# Swapping Side Chains on a Nanobody Against a Bacterial Aspartyl Protease

The target is a bacterial aspartyl protease.

Target sequence: MGISFVDLKVINPENHEKSKKLRFLVDSGSTYSFVPAEILKEIGIKPVDERTFYLANGQEISRKMGNAYFEYNKSIGAAPVLFAEENDEPLLGATTLEALQLGLDPFQRKLFPLKLRA

Starting nanobody, numbered sequentially along the chain: ELQLVESGGGLVQAGGSLTVSCAASGDISGISIMGWSRQAPGKERELVAEIDRDGDTEYADTVKGRFTISRDNAKNTLYLQMNSLKPEDTAMYYCAAFVRIDDVLFRRHWGQGTQVTVSG

Predicted structure:
Amino acid sequence: MGISFVDLKVINPENHEKSKKLRFLVDSGSTYSFVPAEILKEIGIKPVDERTFYLANGQEISRKMGNAYFEYNKSIGAAPVLFAEENDEPLLGATTLEALQLGLDPFQRKLFPLKLRA
Amino acid sequence: ELQLVESGGGLVQAGGSLTVSCAASGDISGISIMGWSRQAPGKERELVAEIDRDGDTEYADTVKGRFTISRDNAKNTLYLQMNSLKPEDTAMYYCAAFVRIDDVLFRRHWGQGTQVTVSG
């Protein structure tokens, strides 16, 4: 599996002027996107829930969850976002890819629009 | 515990070449991606190059054609060959490793850095 990083803007849904552009590692194998907690607080996104993950090694990890708009080119999608701790890599997960209607081309390592027919 | 130790930095004249290395030891089994970033005084740390397990690479535009990232899996060592060096390449160079944690997230680890100074 090739490396895929893209720049996307994270937007506060309640104040669209509050936003930040970040470089994300794209991984459709992960459910959720992660954004540094410091950045989410800076743009005013508040936690509204929490997710706990039970790891294969018997450990568990918990992260606060909020809601964000994500913008890539002219596409905007609403998706949950986890508050990443200091050493968590900013990550663009499957729920955000679906919200943006994007796929990942594994050969060119680029995001491409999925064409939806209504 | 995963440990990353950089070496090979130093003083070099503009137009010259230098190789920096990063030795990985400890809990290395989960490393998915390794890379180099650099930080000049008063500036933000910026990506230089990355390489995954399959050997696929990415480079910052500012170093394409001049820098080559590679790794020696037998020695668990990452390399950055820097050619045609310019004064603006002067920075502390940091090794990074990205460890996938199940299907949940990636954890980033940094080395201590090695200084590269380009004079002229």

Every structure and binding outcome here is computed, and none comes from a measurement.

## The CDR3 loop

Problem: Do threonine in place of Asp103 and tyrosine in place of Val104, both in the binder's CDR3, weaken or strengthen its association with the target?

Solution: They weaken it greatly in the prediction. In the starting design, Asp103 only grazes target Gly29, Ser30 and Thr31, while Val104 rests against target Phe53. The variant has no reliable pose. Tyrosine may be too bulky here, but this trial cannot separate the swaps. The starting design remains the template, the design on which further swaps are made.

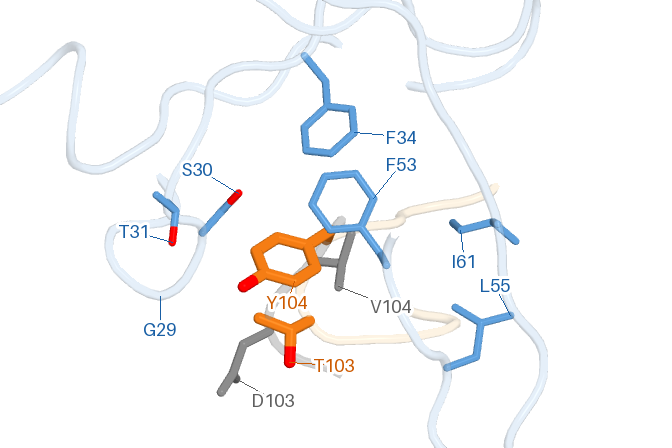
Threonine in place of Asp103 and tyrosine in place of Val104, with old side chains gray, new ones orange, and target residues, including Ser30 and Phe53, blue. Dashes in these pictures mark polar contacts in a single prediction; the text counts only contacts that most of the models share.

Problem: Relative to the template, would asparagine in place of Arg100 and methionine in place of Asp102 be expected to raise or lower binding?

Solution: Lower it, most likely. Arg100 forms a salt bridge with target Asp27, which the shorter, neutral asparagine scarcely reaches. Methionine lies against target Leu55, Ala56 and Asn57 but gives up the aspartate's hydrogen bond to the Ala56 backbone. The lost polar links may outweigh the added packing, and neither swap is kept.

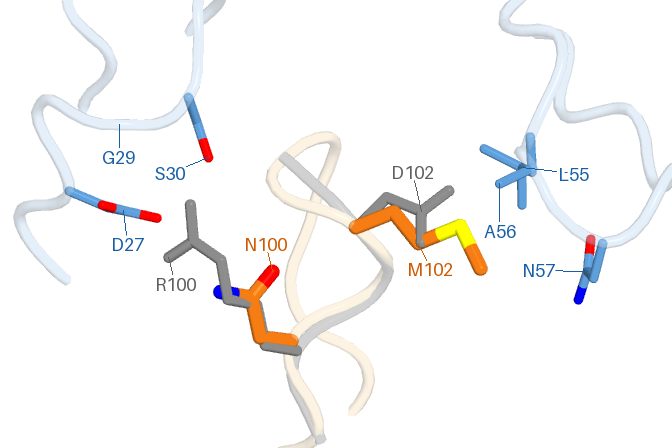
Asparagine in place of Arg100 and methionine in place of Asp102, near target Asp27, Leu55 and Ala56.

Problem: Could you tell me whether isoleucine in place of Val104 and threonine in place of Arg107 improve the binder's affinity?

Solution: No, predicted affinity drops, and the template stands. Isoleucine meets target Phe53 as valine does. Threonine stays against target Asn87 and removes a positive charge from beside target Arg63, but it forfeits the salt bridge to target Asp88. Binder Asp102 and Leu105 also lose some packing, which suggests that the wider loop is disturbed.

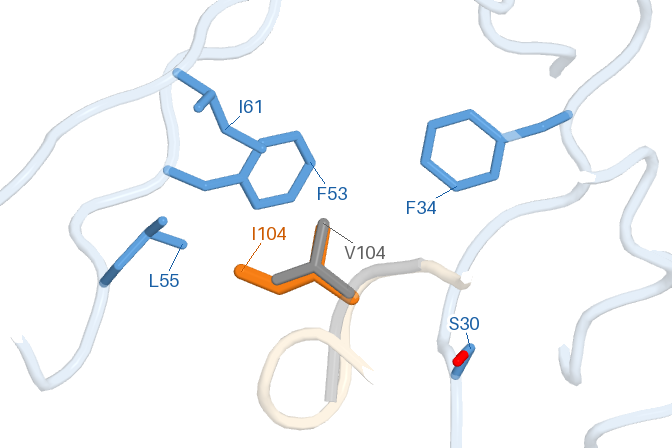
Isoleucine in place of Val104, near target Phe34, Phe53 and Leu55.

Problem: In the model, do tyrosine in place of Phe106 and threonine in place of Arg107 tighten or loosen the complex?

Solution: They loosen the modelled complex, so the pair is set aside. Tyrosine preserves the phenylalanine's contacts with target Leu25, Asp27 and Leu91, along with its backbone hydrogen bond to target Glu89. Threonine again loses the bridge to target Asp88. It is the likelier cause, being common to this trial and the previous one.

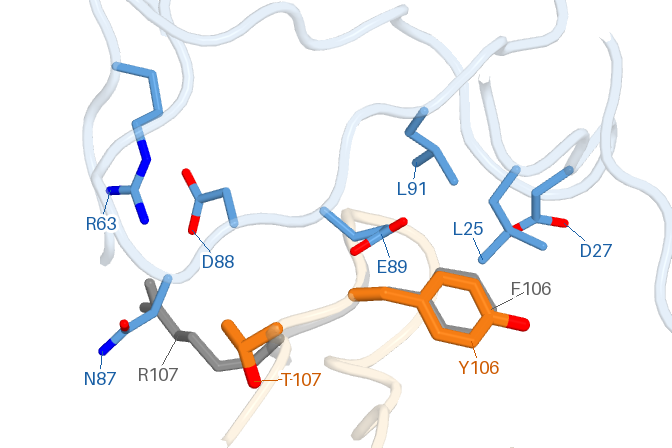
Tyrosine in place of Phe106 and threonine in place of Arg107, near target Leu25, Asn87, Asp88 and Leu91.

## CDR2 and CDR3

Problem: Do glycine in place of Asp54, in CDR2, and isoleucine in place of Val104 weaken or strengthen the association?

Solution: They do neither in the prediction, and the template is unchanged. Asp54 only brushes target Met1, so little is lost when glycine makes no lasting contact. Isoleucine keeps the contact with target Phe53, suggesting that a similar branched, hydrophobic side chain is tolerated there.

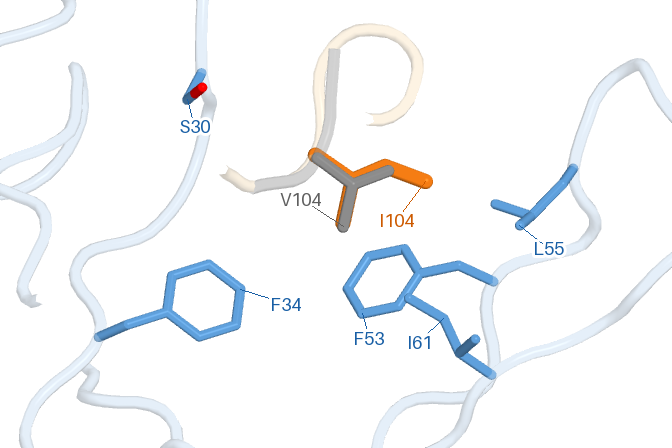
Isoleucine in place of Val104, with target Phe53, Leu55 and Ile61.

Problem: Would tyrosine in place of Asp103 be expected to raise or lower binding relative to the template?

Solution: Lower it, most likely, so aspartate stays. Both side chains merely skim target Gly29, Ser30 and Thr31, and the large ring finds no firm packing. Elsewhere, binder Arg107 even gains contact with target Asp88. The contacts do not explain the decline.

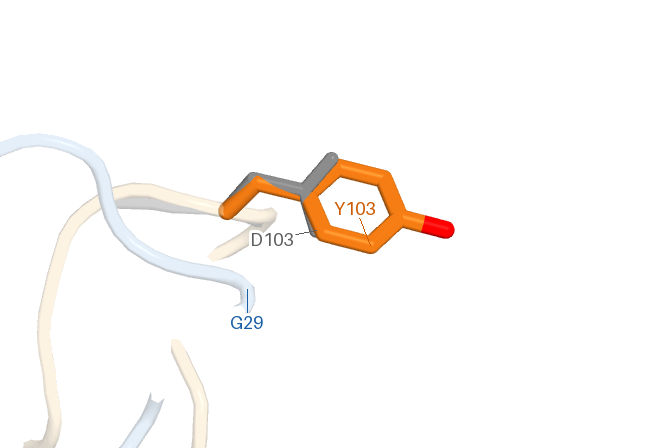
Tyrosine in place of Asp103, beside target Gly29.

Problem: Could you say whether serine in place of Thr57, in CDR2, and lysine in place of Arg100 improve affinity?

Solution: No, predicted affinity is steady, and neither swap is adopted. The backbone hydrogen bond from binder position 57 to target Arg109 fades to a light touch, while lysine preserves the salt bridge to target Asp27. Taken with the asparagine trial, this suggests that a long, positively charged side chain suits position 100.

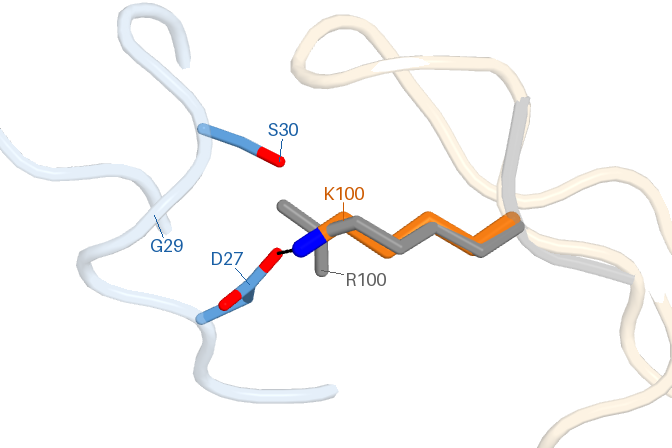
Lysine in place of Arg100, near target Asp27, Gly29 and Ser30.

Problem: Do tyrosine in place of Thr57 and tyrosine in place of Arg107 tighten or loosen the modelled complex?

Solution: They loosen it severely in the model, and both are dropped. In the template, Thr57 makes a backbone hydrogen bond to target Arg109, and Arg107 engages target Asn87 and Asp88. The variant cannot be placed with confidence, so either ring, or the missing charge, could be responsible.

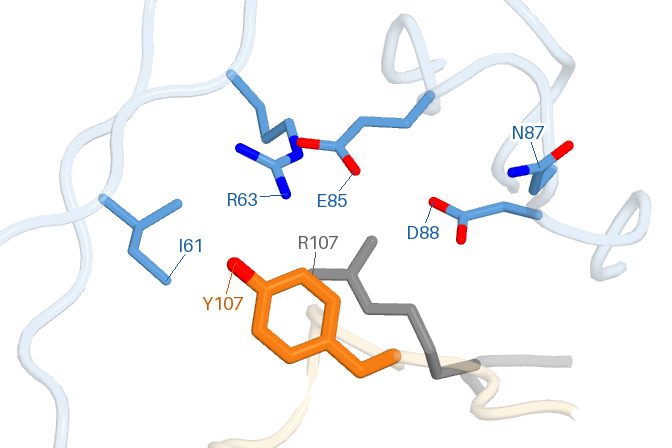
Tyrosine in place of Arg107, near target Arg63, Asn87 and Asp88.

Problem: Does asparagine in place of Val104 weaken or strengthen the association with the target?

Solution: It sharply weakens the predicted association, so valine stays. Valine sits against target Phe53, whereas the asparagine variant yields no trustworthy pose. The two side chains are similar in size, which points to polarity: an amide pressed against an aromatic ring would give up water without finding good hydrogen-bond partners.

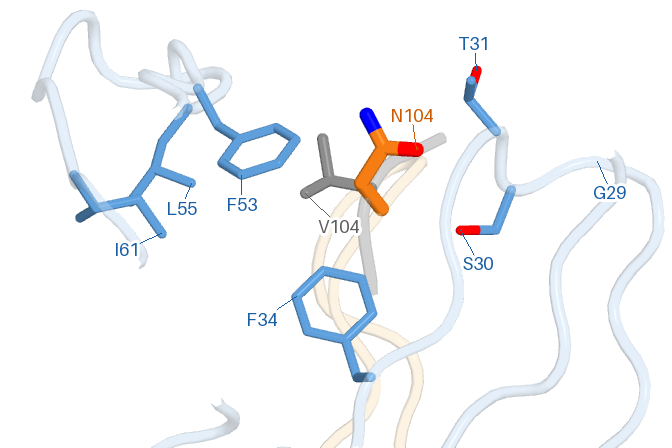
Asparagine in place of Val104, near target Phe34, Phe53 and Leu55.

Problem: Compared with the template, would serine in place of Arg107 be expected to raise or lower binding?

Solution: Lower it, most likely, and by a wide margin. Arginine lies along target Asn87 and pairs with target Asp88; with serine, the model finds no convincing arrangement. Arginine's reach and charge seem to be worth more than any repulsion from nearby target Arg63, and it is retained.

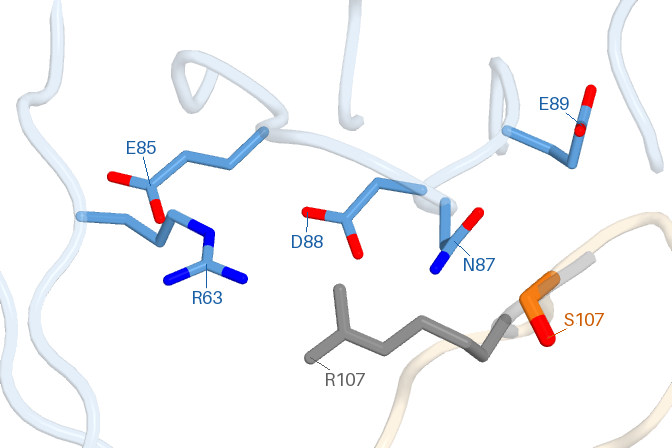
Serine in place of Arg107, near target Arg63, Asn87 and Asp88.

## The target's Phe5 and Leu55 patches

Problem: Could you tell me whether phenylalanine in place of Glu50, in CDR2, and glutamate in place of Asp102, in CDR3, improve affinity?

Solution: Yes, predicted affinity improves, and this variant becomes the template. Phenylalanine gives up the salt bridge to target Arg23 but stays against target Phe5, which the binder's framework residue Leu47 now also reaches. Glutamate keeps the aspartate's contact with target Leu55 and its hydrogen bond to the target's Ala56 backbone. A hydrophobic cluster around target Phe5 is a plausible source of the gain, though this trial alone cannot assign credit.

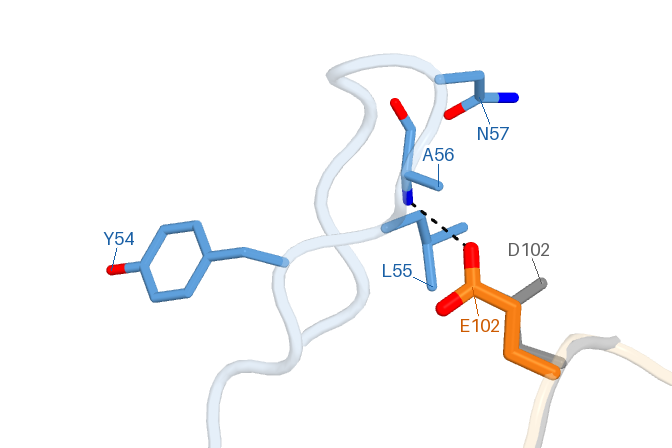
Glutamate in place of Asp102, near target Leu55 and Ala56.

## CDR3 around target Phe34, Asp27 and Glu89

Problem: In the model, does proline in place of Leu105 tighten or loosen the complex?

Solution: It loosens the modelled complex greatly and is not kept. Leucine nestles against target Phe34 and Ile61, while the proline variant has no dependable pose. Proline has less reach and restricts the backbone, so it may both uncover this hydrophobic patch and distort the loop.

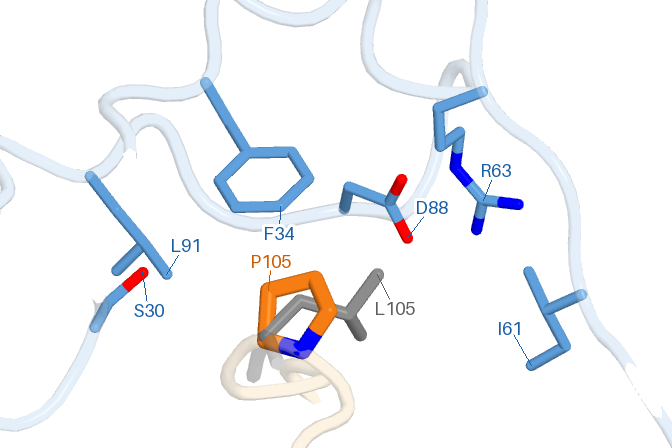
Proline in place of Leu105, near target Phe34 and Ile61.

Problem: Do serine in place of Arg100 and leucine in place of Phe106 weaken or strengthen the association?

Solution: They weaken it greatly in the prediction, and the template holds. Serine loses both the salt bridge to target Asp27 and the hydrogen bond that Arg100 makes to the target's Gly29 backbone in this template. Leucine retains target Leu25, Leu91 and the backbone bond to Glu89, but also withdraws from Asp27. Leaving that aspartate without either partner may explain the drop, although each swap's share is unknown.

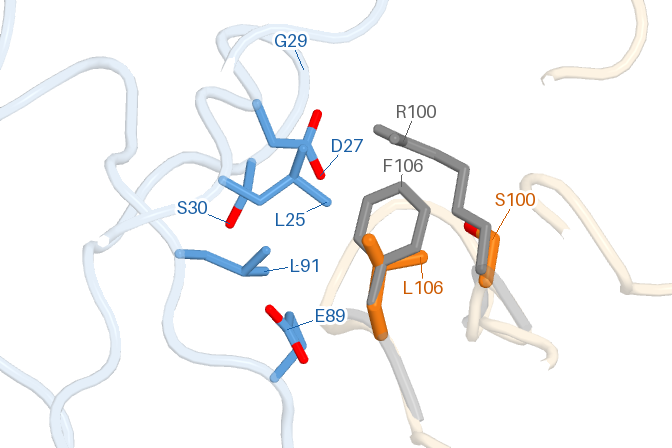
Serine in place of Arg100 and leucine in place of Phe106, near target Leu25, Asp27 and Leu91.

Problem: Would tyrosine in place of Ile101 and tyrosine in place of Arg108 be expected to raise or lower binding?

Solution: Lower it, most likely, and steeply, so neither is carried forward. Tyr101 keeps the contact with target Leu55 and adds Ala56. Tyr108, however, loses the arginine's hydrogen bonds to the backbone of target Glu86 and Asn87 and its salt bridge to Glu89. The binder shifts, gaining framework contacts while its Glu102 lets go of target Leu55 and Ala56. Arg108 may be an anchor, though the larger ring at 101 could also drive the shift.

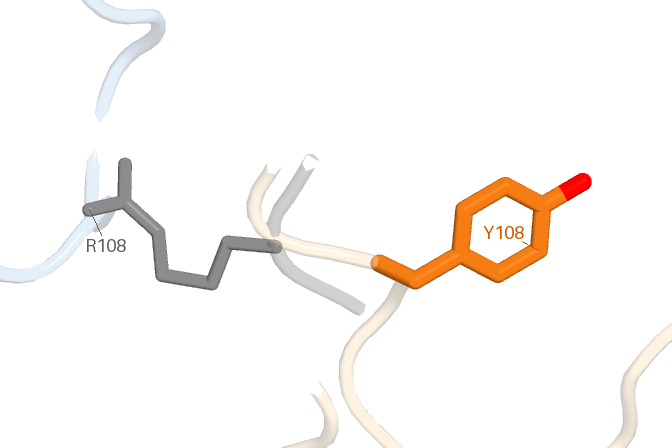
Tyrosine in place of Arg108, with the template overlaid on the variant's pose and no target residue near enough to draw.

## The target's Ile3, Phe5 and Leu25 surface

Problem: Could you say whether tyrosine in place of Ser32, in CDR1, and glutamate in place of Phe50 improve affinity?

Solution: No, predicted affinity drops, and the template stays. Tyrosine reaches target Ile3, where serine has no stable contact, and glutamate restores the bridge to target Arg23. Against that, binder Leu47 leaves target Phe5, binder Glu58 loses its bridge to target Arg109, and binder Arg100 loses its bond to target Gly29. The gains apparently do not cover these losses.

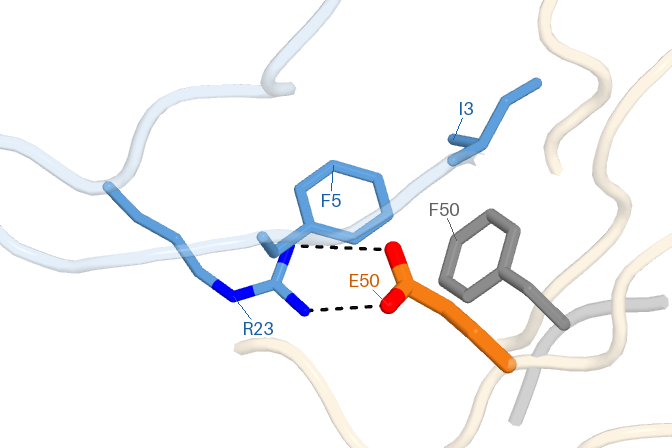
Glutamate in place of Phe50, near target Ile3, Phe5 and Arg23.

Problem: In the model, does tyrosine in place of Phe106 tighten or loosen the complex?

Solution: It tightens the modelled complex and joins the template. The ring keeps target Leu25 and Leu91, and the backbone bond to target Glu89 persists, though packing against target Asp27 lapses. Binder Arg100 and Val104 both gain hydrogen bonds to target Ser30, so the benefit may come from the loop settling differently. This swap's earlier pairing with threonine at 107, on a different template, may have hidden its value.

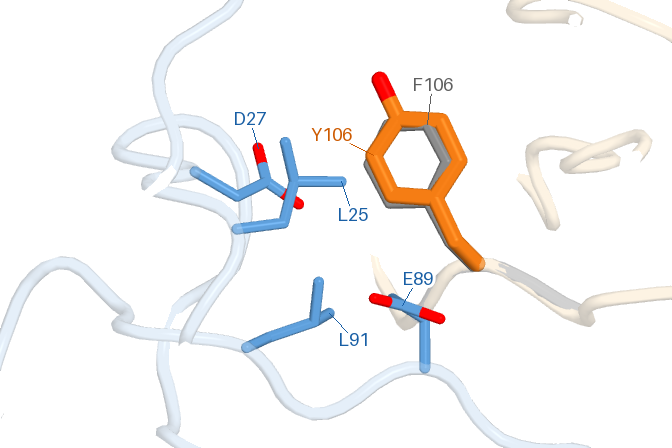
Tyrosine in place of Phe106, near target Leu25, Asp27, Glu89 and Leu91.

Problem: Does glutamate in place of Phe50, on its own, weaken or strengthen the association?

Solution: It weakens the predicted association, so phenylalanine stays. The bridge to target Arg23 returns and binder Tyr106 gains a hydrogen bond to target Asp27, but binder Leu47 parts from target Phe5 and both new bonds to target Ser30 disappear. This trial isolates position 50 and suggests that hydrophobic packing is worth more there than a charge pair.

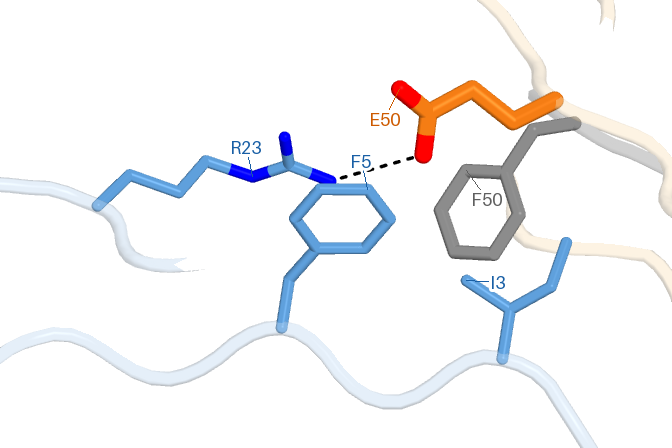
Glutamate in place of Phe50, with target Ile3, Phe5 and Arg23.

## The target loop around Asn87

Problem: Relative to the template, would threonine in place of Arg107, on its own, be expected to raise or lower binding?

Solution: Lower it, most likely, and arginine remains. Arginine rests on target Asn87, whereas threonine only grazes target Asn87, Asp88 and Glu89. In this template Arg107 has no salt bridge to Asp88, so that bridge cannot be its whole value. Its long side chain may also help seat the loop.

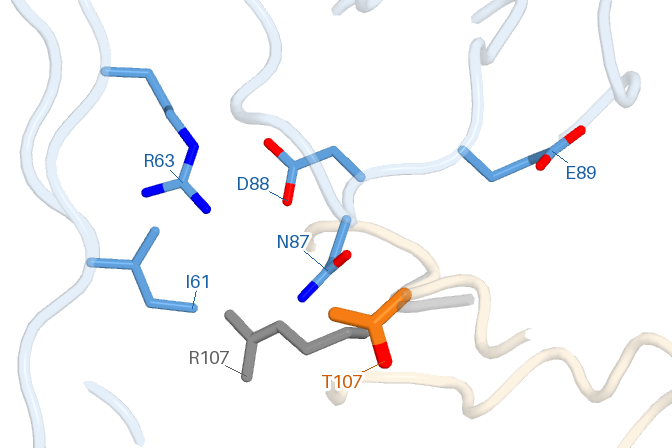
Threonine in place of Arg107, near target Arg63, Asn87 and Asp88.

## The whole interface

The best design overall carries phenylalanine in place of Glu50, glutamate in place of Asp102 and tyrosine in place of Phe106. It is predicted to bind far better than the starting nanobody, and its interface is modelled with confidence.

Final sequence: ELQLVESGGGLVQAGGSLTVSCAASGDISGISIMGWSRQAPGKERELVAFIDRDGDTEYADTVKGRFTISRDNAKNTLYLQMNSLKPEDTAMYYCAAFVRIEDVLYRRHWGQGTQVTVSG

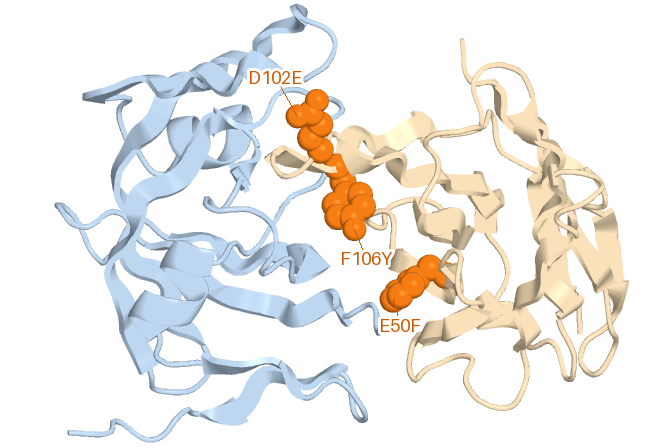
The whole final complex, with the target pale blue, the binder pale orange and the side chains that differ from the start as orange spheres.

The predictions favor a binder whose CDR3 carries most of the interface. They favor a long, positive side chain at 100 facing target Asp27, and arginines at 107 and 108 along the target's Glu86 to Glu89 loop. Between these belong valine or isoleucine at 104 against target Phe53, leucine at 105 against target Phe34, and an aromatic ring at 106, preferably tyrosine, against target Leu25 and Leu91. Binder Ile101 and either acidic residue at 102 cover target Leu55, with no separate benefit established for glutamate. Outside CDR3, they favor phenylalanine at 50, joining binder Leu47 around target Phe5.

The predictions argue against glutamate at 50, tyrosine at 103, a polar side chain such as asparagine at 104, proline at 105 and short polar residues at 107. On the less direct evidence of paired swaps, they also discourage removing the positive charge at 100 or 108.